Researcher: What surface does this nanobody cover on its target, a cyclic phosphodiesterase-like protein from Verrucomicrobiota?

The target sequence is: MTEHDPTAVLAYWLIPAEPTRSFFSSLIKELSERFDAPLFEPHLTIYSTSKGDQDAAEVLGRTFSVCEPFRLTVRDIEHSDELTKTLFVQFEPDRRLSEASDALRRASDRIDEYELNPHLSLIYQKIDPAVKSEVANSITLPFAEVTFDLAKAIVSPAQIKSRKDVEAWRVLAARPLRPHQVQ

The starting nanobody is: QVQLVESVGGLVQPGDSLRLSCAASGPTLDSYSFAWFRQVPGKEREFVSHIYPQGFTLYADSVEGRFTISRDSAKRTVYLQMNTLAPEDTAAYYCAAHRRLLASPKVEGYWGSWGQGTLVTVSS

Computed backbone of the complex, before any changes:
């Protein structure tokens, strides 16, 4: 995908902190092997918009210059017939996350509101509905909360229709979130 | 593949503590989950505790707060610290190992490698 594709999307991701990132990476790898699906970095999309002339690194810097990690509560494992929501971790709504999403919109000079649905995909693949339901029920998450400590800006195809689209994701910029340490 | 050997158990009094260990051997142990199960004669094995490669832990409701699972990667050993033991904790304790995350950790049939078990008796 080229930076001049008028259908490209600029997406902003939060990345889980360790050890949760490694857990999700391992789970994504197991699902990828079982269902012949692409590998990808575990992430939560907090905002996306049509790609234009935005300086993504500058937008990240302005939005997250003084920002602690996000802690999101896991609601459940969900699935659907949509490829971009094949099988995913659903998180409870979070006010700080919504405010960050809106801050990214404003820093991108956009007016239209973004509908935030905080989730983390585990696989992008067409799977028989009965098998997908069985897989969803077989997953145990040994944590009730996920901390996200890294933000990234990503160039993505506007639609995710196949492995090729997932594999076209390219990191433009990344910014760590400052951990809050209390003794 | 992975071989597991539990430490010698014991006979203890109610309220006592006991630490079990499980020596593991085999390739790529850092990628394995480990668990403890226990079995009272005449009953099915029941889940006690689980530790993931990433360090997350799970416990059965009946032992949570009293038992602690841990691992020492350098010594290739998994531990079960059992505190505040009661007569109902009397059982054969088994160490188990598994590499997959897509199996229910509480279901005996998903664990591929097992130790031979060790008896813990808490006097009544």
């Amino acid at each position: 995908m080229t930076e001049h594709d008028p259908t490209a999307v600029l997406a902003y991701w939060l990345i889980p902190a360790e050890p949760t990132r490694s857990f999700f990476s391992s789970l994504i790898k197991e699902l990828s092997e079982r269902f012949d699906a692409p590998l990808f970095e575990p992430h939560l999309t907090i905002y996306s918009t049509s790609k234009g002339d935005q300086d993504a690194a500058e937008v990240l810097g302005r939005t997250f210059s003084v920002c602690e990690p996000f802690r999101l509560t896991v609601r459940d494992i969900e699935h659907s017939d949509e490829l971009t929501k094949t099988l995913f971790v659903q998180f409870e709504p979070d006010r700080r996350l919504s405010e960050a999403s809106d801050a990214l919109r404003r820093a991108s000079d956009r007016i239209d509101e973004y509908e935030l649905n905080p989730h983390l995909s585990l696989i992008y693949q067409k799977i028989d509905p009965a098998v997908k339901s069985e897989v969803a029920n077989s997953i145990t998450l040994p944590f009730a909360e996920v901390t996200f400590d890294l933000a990234k800006a990503i160039v993505s195809p506007a639609q995710i229709k196949s492995r090729k689209d997932v594999e076209a994701w390219r990191v433009l910029a990344a910014r760590p979130l400052r951990p809050h340490q209390v003794q | 593949q992975v071989q597991l050997v539990e430490s010698v158990g014991g006979l203890v009094q109610p309220g006592d503590s006991l630490r079990l260990s499980c020596a593991a051997s085999g390739p790529t142990l850092d990628s394995y989950s480990f668990a403890w199960f226990r079995q009272v004669p005449g009953k099915e094995r029941e889940f006690v505790s689980h530790i993931y490669p990433q360090g997350f832990t799970l416990y059965a409701d009946s032992v949570e707060g009293r038992f602690t699972i841990s691992r020492d990667s350098a010594k290739r050993t998994v531990y079960l610290q059992m505190n505040t033991l009661a007569p109902e904790d009397t059982a054969a304790y088994y160490c188990a190992a598994h590499r997959r995350l897509l199996a229910s950790p509480k279901v005996e049939g998903y664990w591929g490698s097992w130790g031979q078990g060790t008896l813990v008796t808490v006097s009544s």

Modeller: It covers a helical face from Pro19 to Arg34, plus a short helix and loop from Val135 to Phe143. Hydrophobic side chains there sit beside polar ones such as Glu30. Residues in those ranges are the target's, while positions 52 to 112 are the binder's, with each chain numbered sequentially. Every structure and outcome here is a computed prediction, untested by experiment.

Researcher: One mutant changes leucine 58 to methionine in CDR2, plus arginine 100 to glutamate and leucine 101 to phenylalanine in CDR3. What do the originals touch?

Modeller: Leu58 rests on target Pro142 and Arg100 on Glu30. Leu101 lies against Phe23, Ser26 and Leu27, its backbone hydrogen-bonding to Glu30. The mutant is predicted to weaken binding. Met58 shifts to Thr140, Glu100 forms a salt bridge with Lys29, and Phe101 keeps the packing. Despite new hydrogen bonds elsewhere, the backbone bonds from positions 101 and 102 to Glu30 vanish, which may be the cost.

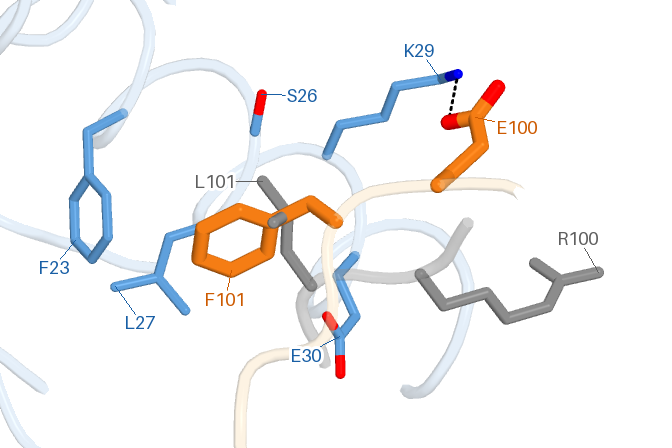
Leucine 101 to phenylalanine and arginine 100 to glutamate near target Phe23, Lys29 and Glu30, with the old binder laid onto the new pose, old side chains gray, new ones orange and target residues blue. Here and below, any dashes link polar atoms that lie close in one sampled model; the text counts only contacts that most of the models share.

Researcher: What about tyrosine 52 to valine with leucine 101 to lysine?

Modeller: Tyr52, in CDR2, contacts target Phe23 and Pro142, and Leu101 also meets Phe23. This pair is strongly disfavored by the calculation, and no reliable binding arrangement emerges. Removing a ring and bringing a charge to a hydrophobic patch could each be responsible.

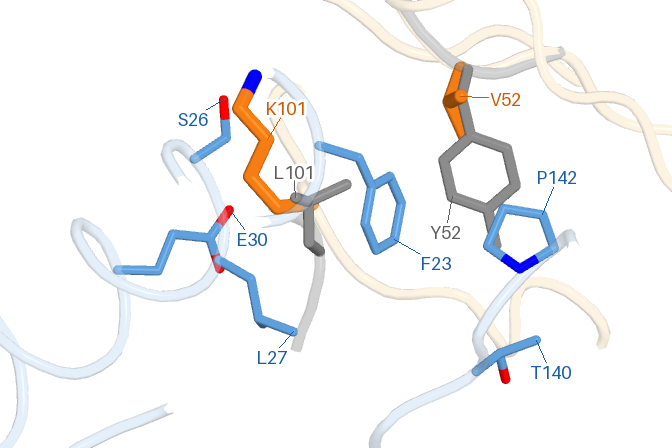
Leucine 101 to lysine and tyrosine 52 to valine, laid onto the earlier design's pose near target Phe23, Leu27 and Pro142.

Researcher: And glutamine 54 to tyrosine with leucine 58 to arginine?

Modeller: Gln54 lies against target Ser22 and Phe23 and hydrogen-bonds to Ser26, while Leu58 touches Pro142. The mutant underperforms badly in silico. Yet Tyr54 keeps the same partners, and Arg58 reaches both Pro142 and Thr140, so the contacts don't explain the drop.

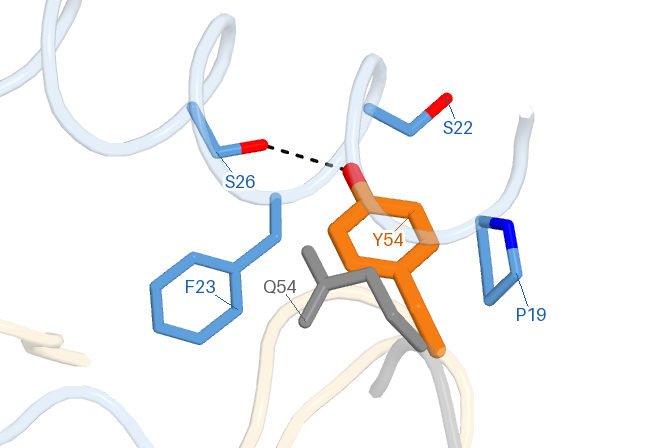
Glutamine 54 to tyrosine beside target Ser22, Phe23 and Ser26.

Researcher: Suppose we combine leucine 58 to tyrosine, leucine 101 to valine and alanine 103 to threonine.

Modeller: The leucines cover target Pro142 and the helix around Leu27, respectively, and Ala103 only grazes Ser138. The combination is predicted to destabilize the complex severely. Tyr58 leaves Pro142 for Thr140, and Val101 falls short of Leu27. Thr103 settles against Ser138, which gains a backbone bond with binder Ser104, but that may not repay the lost hydrophobic contact.

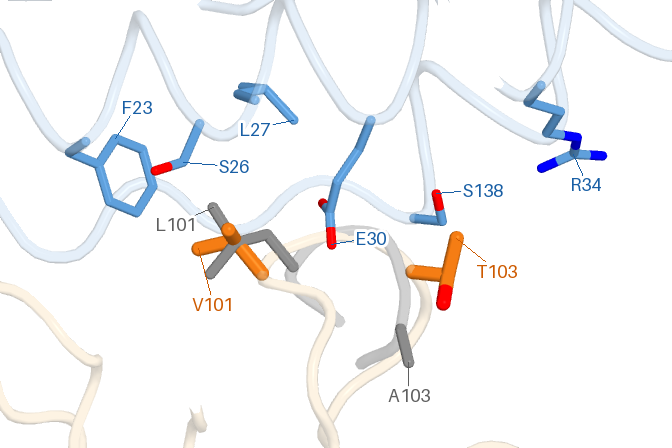
Leucine 101 to valine and alanine 103 to threonine near target Phe23, Leu27 and Ser138.

Researcher: How does tyrosine 52 to tryptophan fare with leucine 101 to proline?

Modeller: Both original residues sit on target Phe23, and Leu101 also supplies its backbone bond to Glu30. The calculation disfavors this mutant. Trp52 adds Thr140, but Leu58 loses Pro142, and Pro101 touches only Glu30. Proline has no backbone NH to donate, so the missing bond and lost helix packing are plausible causes.

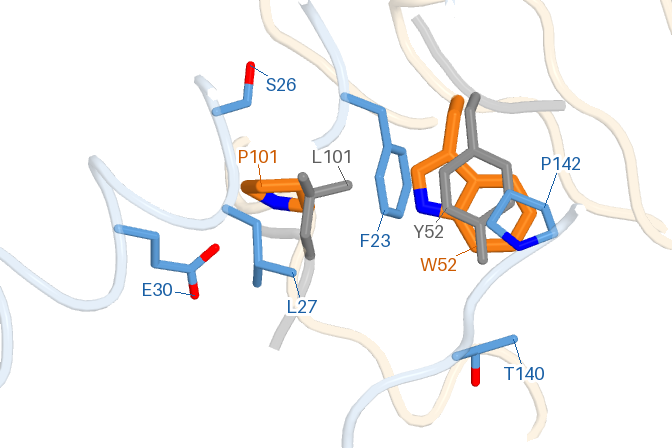
Leucine 101 to proline and tyrosine 52 to tryptophan near target Phe23, Glu30 and Pro142.

Researcher: What happens with leucine 102 to phenylalanine and proline 105 to threonine?

Modeller: Leu102 nestles among target Leu27, Glu30, Leu31 and Ile139, with a backbone bond to Glu30. Pro105 rests on Thr140. Binding is predicted to weaken. Phe102 keeps those contacts and adds Arg34 and a backbone bond to Ser138, but Thr105 has no lasting partner. Losing proline's packing and rigidity may outweigh the gains, though the ring could also fit poorly.

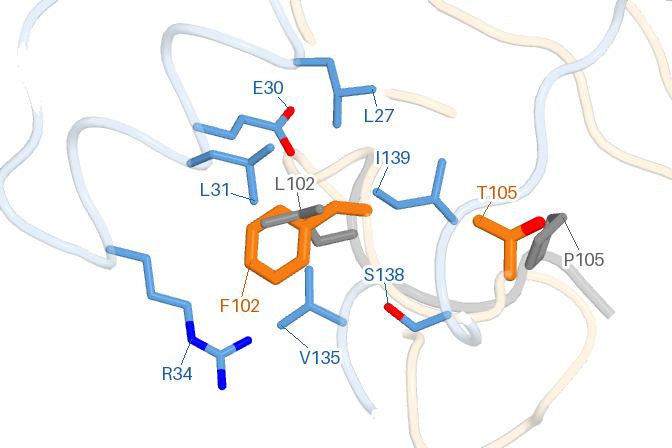
Leucine 102 to phenylalanine and proline 105 to threonine, with target Leu27, Leu31, Arg34 and Ile139.

Researcher: Take glutamine 54 to leucine with alanine 103 to leucine.

Modeller: Gln54 provides the hydrogen bond to target Ser26, and Ala103 just brushes Ser138. This mutant is predicted to weaken binding greatly, and its placement on the target is uncertain. Leucine's side chain cannot make that hydrogen bond, and it might crowd position 103, but the effects can't be separated.

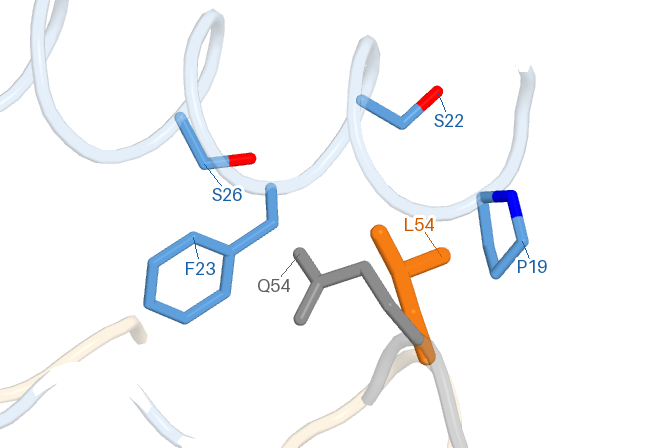
Glutamine 54 to leucine near target Ser22, Phe23 and Ser26.

Researcher: What about alanine 103 to glycine alone?

Modeller: That removes a methyl group from a residue with only marginal contact to target Ser138. The swap is predicted to strengthen binding, and the mutant becomes the parent sequence. Gly103 forms a backbone-to-backbone hydrogen bond with Ser138. Glycine's small size and flexibility probably let the loop approach at a suitable angle.

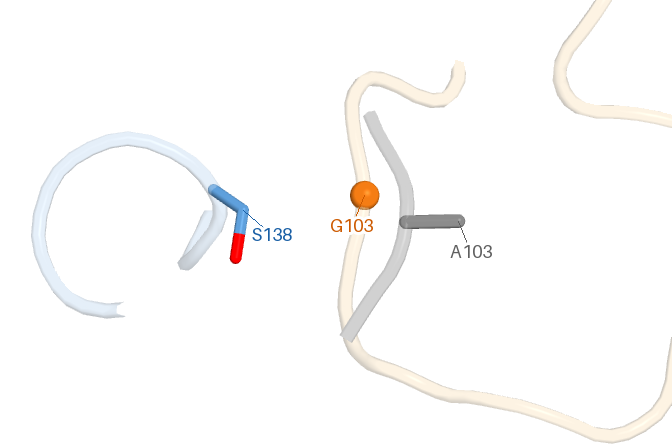
Alanine 103 to glycine beside target Ser138.

Researcher: On that parent sequence, what does arginine 100 to serine do?

Modeller: Arg100 leans on target Glu30 without a salt bridge. The calculation finds essentially no difference, so the swap isn't kept. Ser100 hydrogen-bonds to Glu30, while Leu102 loses its Leu27 contact and its backbone bond to Glu30. Gain and loss may cancel.

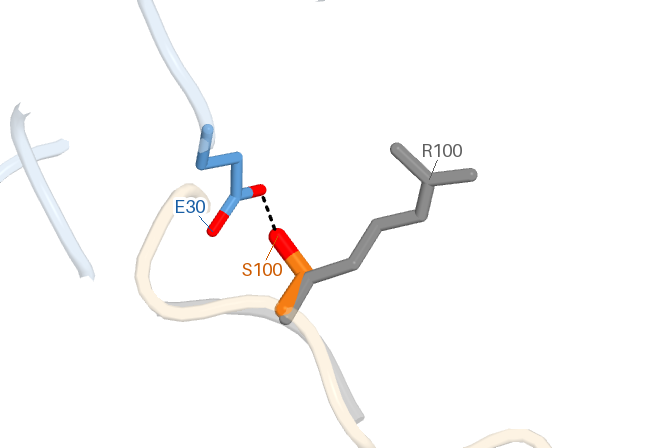
Arginine 100 to serine beside target Glu30.

Researcher: And histidine 98 to threonine with serine 104 to lysine?

Modeller: Neither CDR3 residue touches the target consistently. The mutant outperforms the parent sequence in silico, and both swaps carry forward. Thr98 stays clear of the target and Lys104 merely skims Asn137, while Arg100 loosens from Glu30 and Leu101 from Phe23. Those contacts don't account for the gain, though loop shape might.

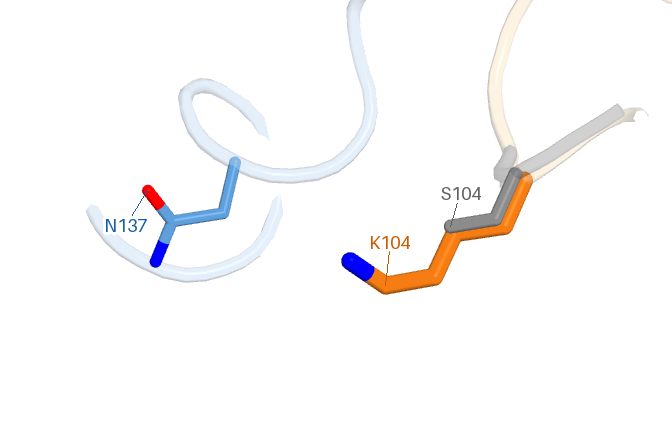
Serine 104 to lysine near target Asn137.

Researcher: What if arginine 100 to serine comes with glutamate 108 to valine and tryptophan 111 to tyrosine?

Modeller: Arg100 now only grazes target Glu30, and the other two have no stable target partner. Together the swaps are predicted to stabilize the complex, giving a new parent sequence. Ser100 bonds to Glu30, Leu101 regains Phe23 and Pro105 packs against Thr140, although Leu102 again gives up Leu27 and its backbone bond. Val108 and Tyr111 stay off the target. Serine alone was neutral earlier, so the benefit may depend on these companions or the changed background.

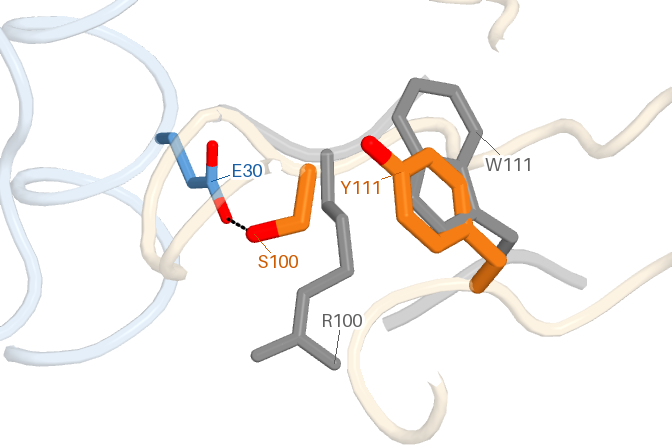
Arginine 100 to serine and tryptophan 111 to tyrosine, with target Glu30.

Researcher: Now consider serine 100 to lysine, leucine 102 to glutamine and proline 105 to valine.

Modeller: Ser100 bonds to target Glu30, Leu102 contacts Glu30, Leu31 and Ile139, and Pro105 sits on Thr140. This set is disfavored by the calculation. Gln102 hydrogen-bonds to Glu30 and Arg34 but loses Ile139. Lys100 and Val105 hardly reach their partners, and Leu101 slips off Phe23. The new polar bonds seem a poor trade for that packing.

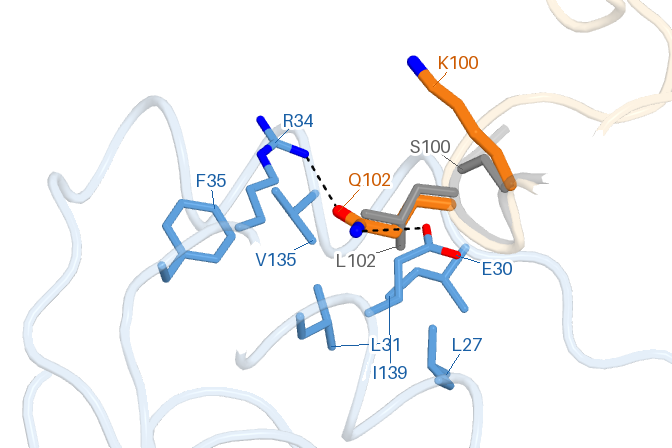
Leucine 102 to glutamine and serine 100 to lysine near target Glu30, Leu31, Arg34 and Ile139.

Researcher: How about leucine 101 to asparagine with leucine 102 to tyrosine?

Modeller: Between them, these leucines cover target Phe23, Leu27, Leu31 and Ile139. The mutant underperforms in silico. Tyr102 keeps its predecessor's packing, adds Leu27 and bonds to Arg34, and Gly103 gains a backbone bond to Thr140. Asn101, however, retains only its backbone bond to Glu30. Its lost grip on the helix is a likely cause, though not an isolated one.

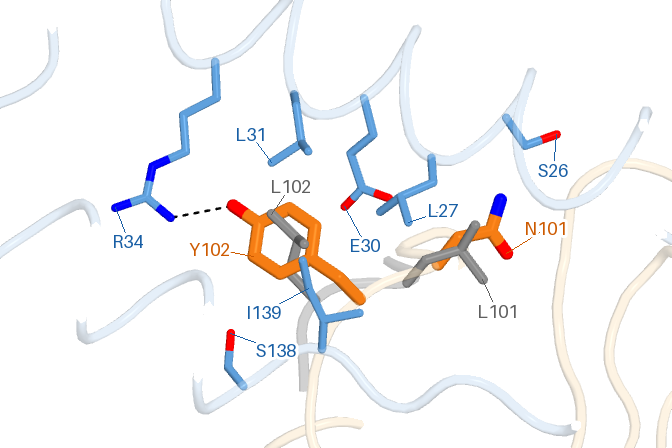
Leucine 102 to tyrosine and leucine 101 to asparagine near target Leu27, Glu30 and Arg34.

Researcher: What does tyrosine 52 to phenylalanine do?

Modeller: It removes the hydroxyl from the ring touching target Phe23 and Pro142. Predicted binding is about unchanged, and the parent sequence stays. Phe52 keeps both partners, although Leu101 loses Phe23. The hydroxyl appears dispensable.

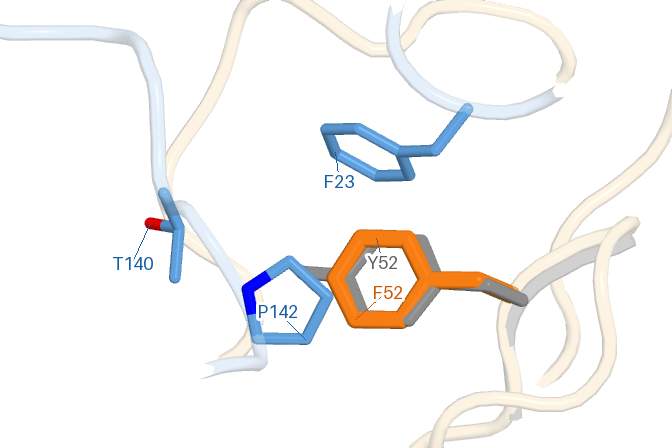
Tyrosine 52 to phenylalanine beside target Phe23 and Pro142.

Researcher: And tyrosine 52 to arginine, phenylalanine 56 to leucine and leucine 58 to isoleucine together?

Modeller: All three CDR2 residues touch target Pro142. Tyr52 also meets Phe23, and Phe56 spans Pro19, Thr20, Phe23 and Phe143. The calculation disfavors this mutant by a wide margin. Arg52 bonds to the Thr140 backbone but leaves Pro142, Leu56 loses Thr20, and Ile58 keeps Pro142. This largely nonpolar patch probably suits broad aromatic rings better.

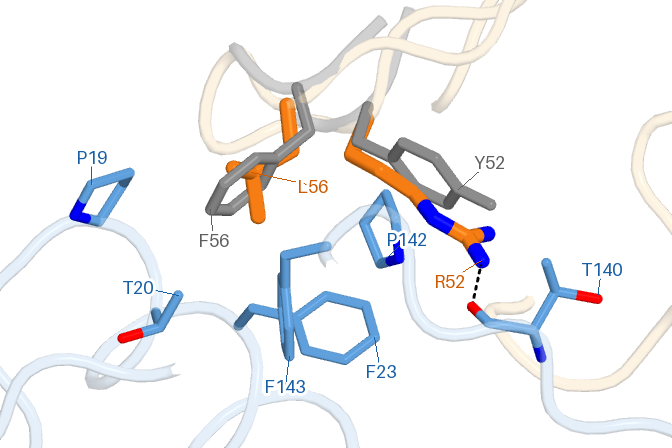
Phenylalanine 56 to leucine and tyrosine 52 to arginine near target Thr20, Phe23, Thr140 and Pro142.

Researcher: What about glycine 112 to aspartate?

Modeller: Gly112, in CDR3, makes no persistent target contact. The mutant performs about the same in silico and isn't adopted. Asp112 also stays off the target, which probably explains why the charge matters little.

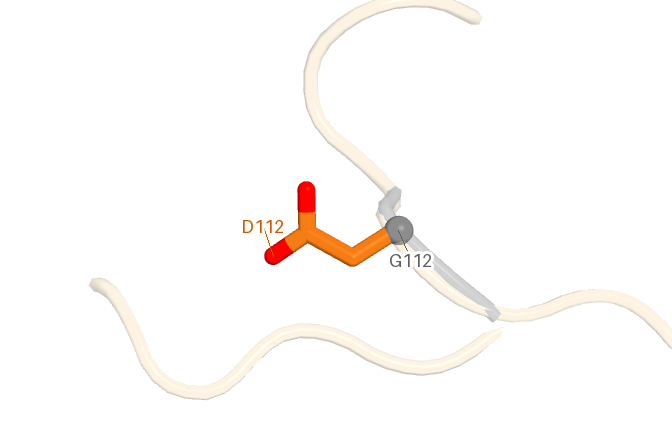
Glycine 112 to aspartate, with no target residue close enough to draw.

Researcher: And leucine 101 to threonine?

Modeller: Leu101 still lies against target Phe23, Ser26 and Leu27 and bonds to Glu30 through its backbone. Predicted stability holds roughly level, so leucine stays. Thr101 drops Ser26 but keeps the rest. Leu102 recovers Leu27 and its Glu30 bond, and Gly103 bonds to Thr140, perhaps compensating for the smaller side chain.

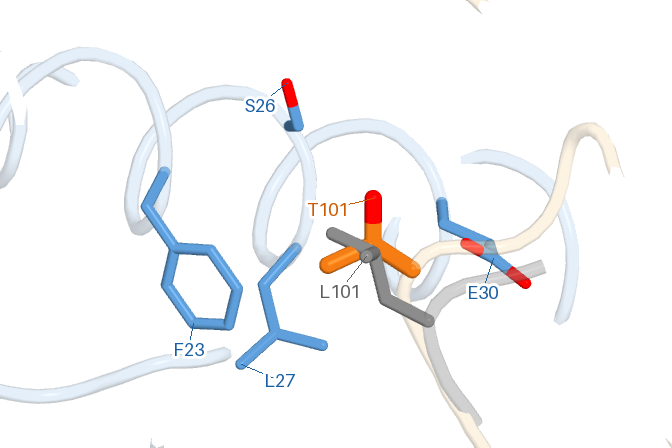
Leucine 101 to threonine beside target Phe23, Ser26, Leu27 and Glu30.

Researcher: Which design comes out best overall?

Modeller: The parent sequence carrying Thr98, Ser100, Gly103, Lys104, Val108 and Tyr111, all in CDR3. It is predicted to bind far more strongly than the starting nanobody, with a confidently modelled interface.

Its sequence is: QVQLVESVGGLVQPGDSLRLSCAASGPTLDSYSFAWFRQVPGKEREFVSHIYPQGFTLYADSVEGRFTISRDSAKRTVYLQMNTLAPEDTAAYYCAATRSLLGKPKVVGYYGSWGQGTLVTVSS

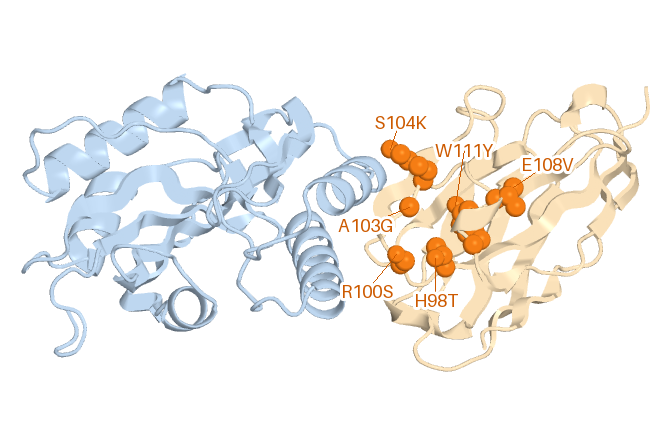
The whole final complex, with the target pale blue, the binder pale orange and side chains that differ from the start as orange spheres.

Researcher: So what does this target want from a binder?

Modeller: The predictions favor aromatic rings at binder positions 52 and 56 over target Phe23 and Pro142, with tyrosine or phenylalanine serving at 52. Leu58 beside them and Gln54 bonding to Ser26 are worth keeping, although neither is changed on its own.

In CDR3, they favor a residue at 101 that reaches Phe23 and Leu27 while its backbone bonds to Glu30, as leucine and threonine do. They also favor Leu102 against Leu31 and Ile139, Pro105 on Thr140, and glycine at 103 for a backbone bond to Ser138. Serine at 100 suits Glu30 but brings no gain alone.

They argue against combinations that strip the CDR2 rings, put proline, lysine or asparagine at 101, or add bulk at 103, though none of those swaps is isolated. Above all, extra hydrogen bonds or a salt bridge do not rescue the modelled mutants that give up the core hydrophobic packing.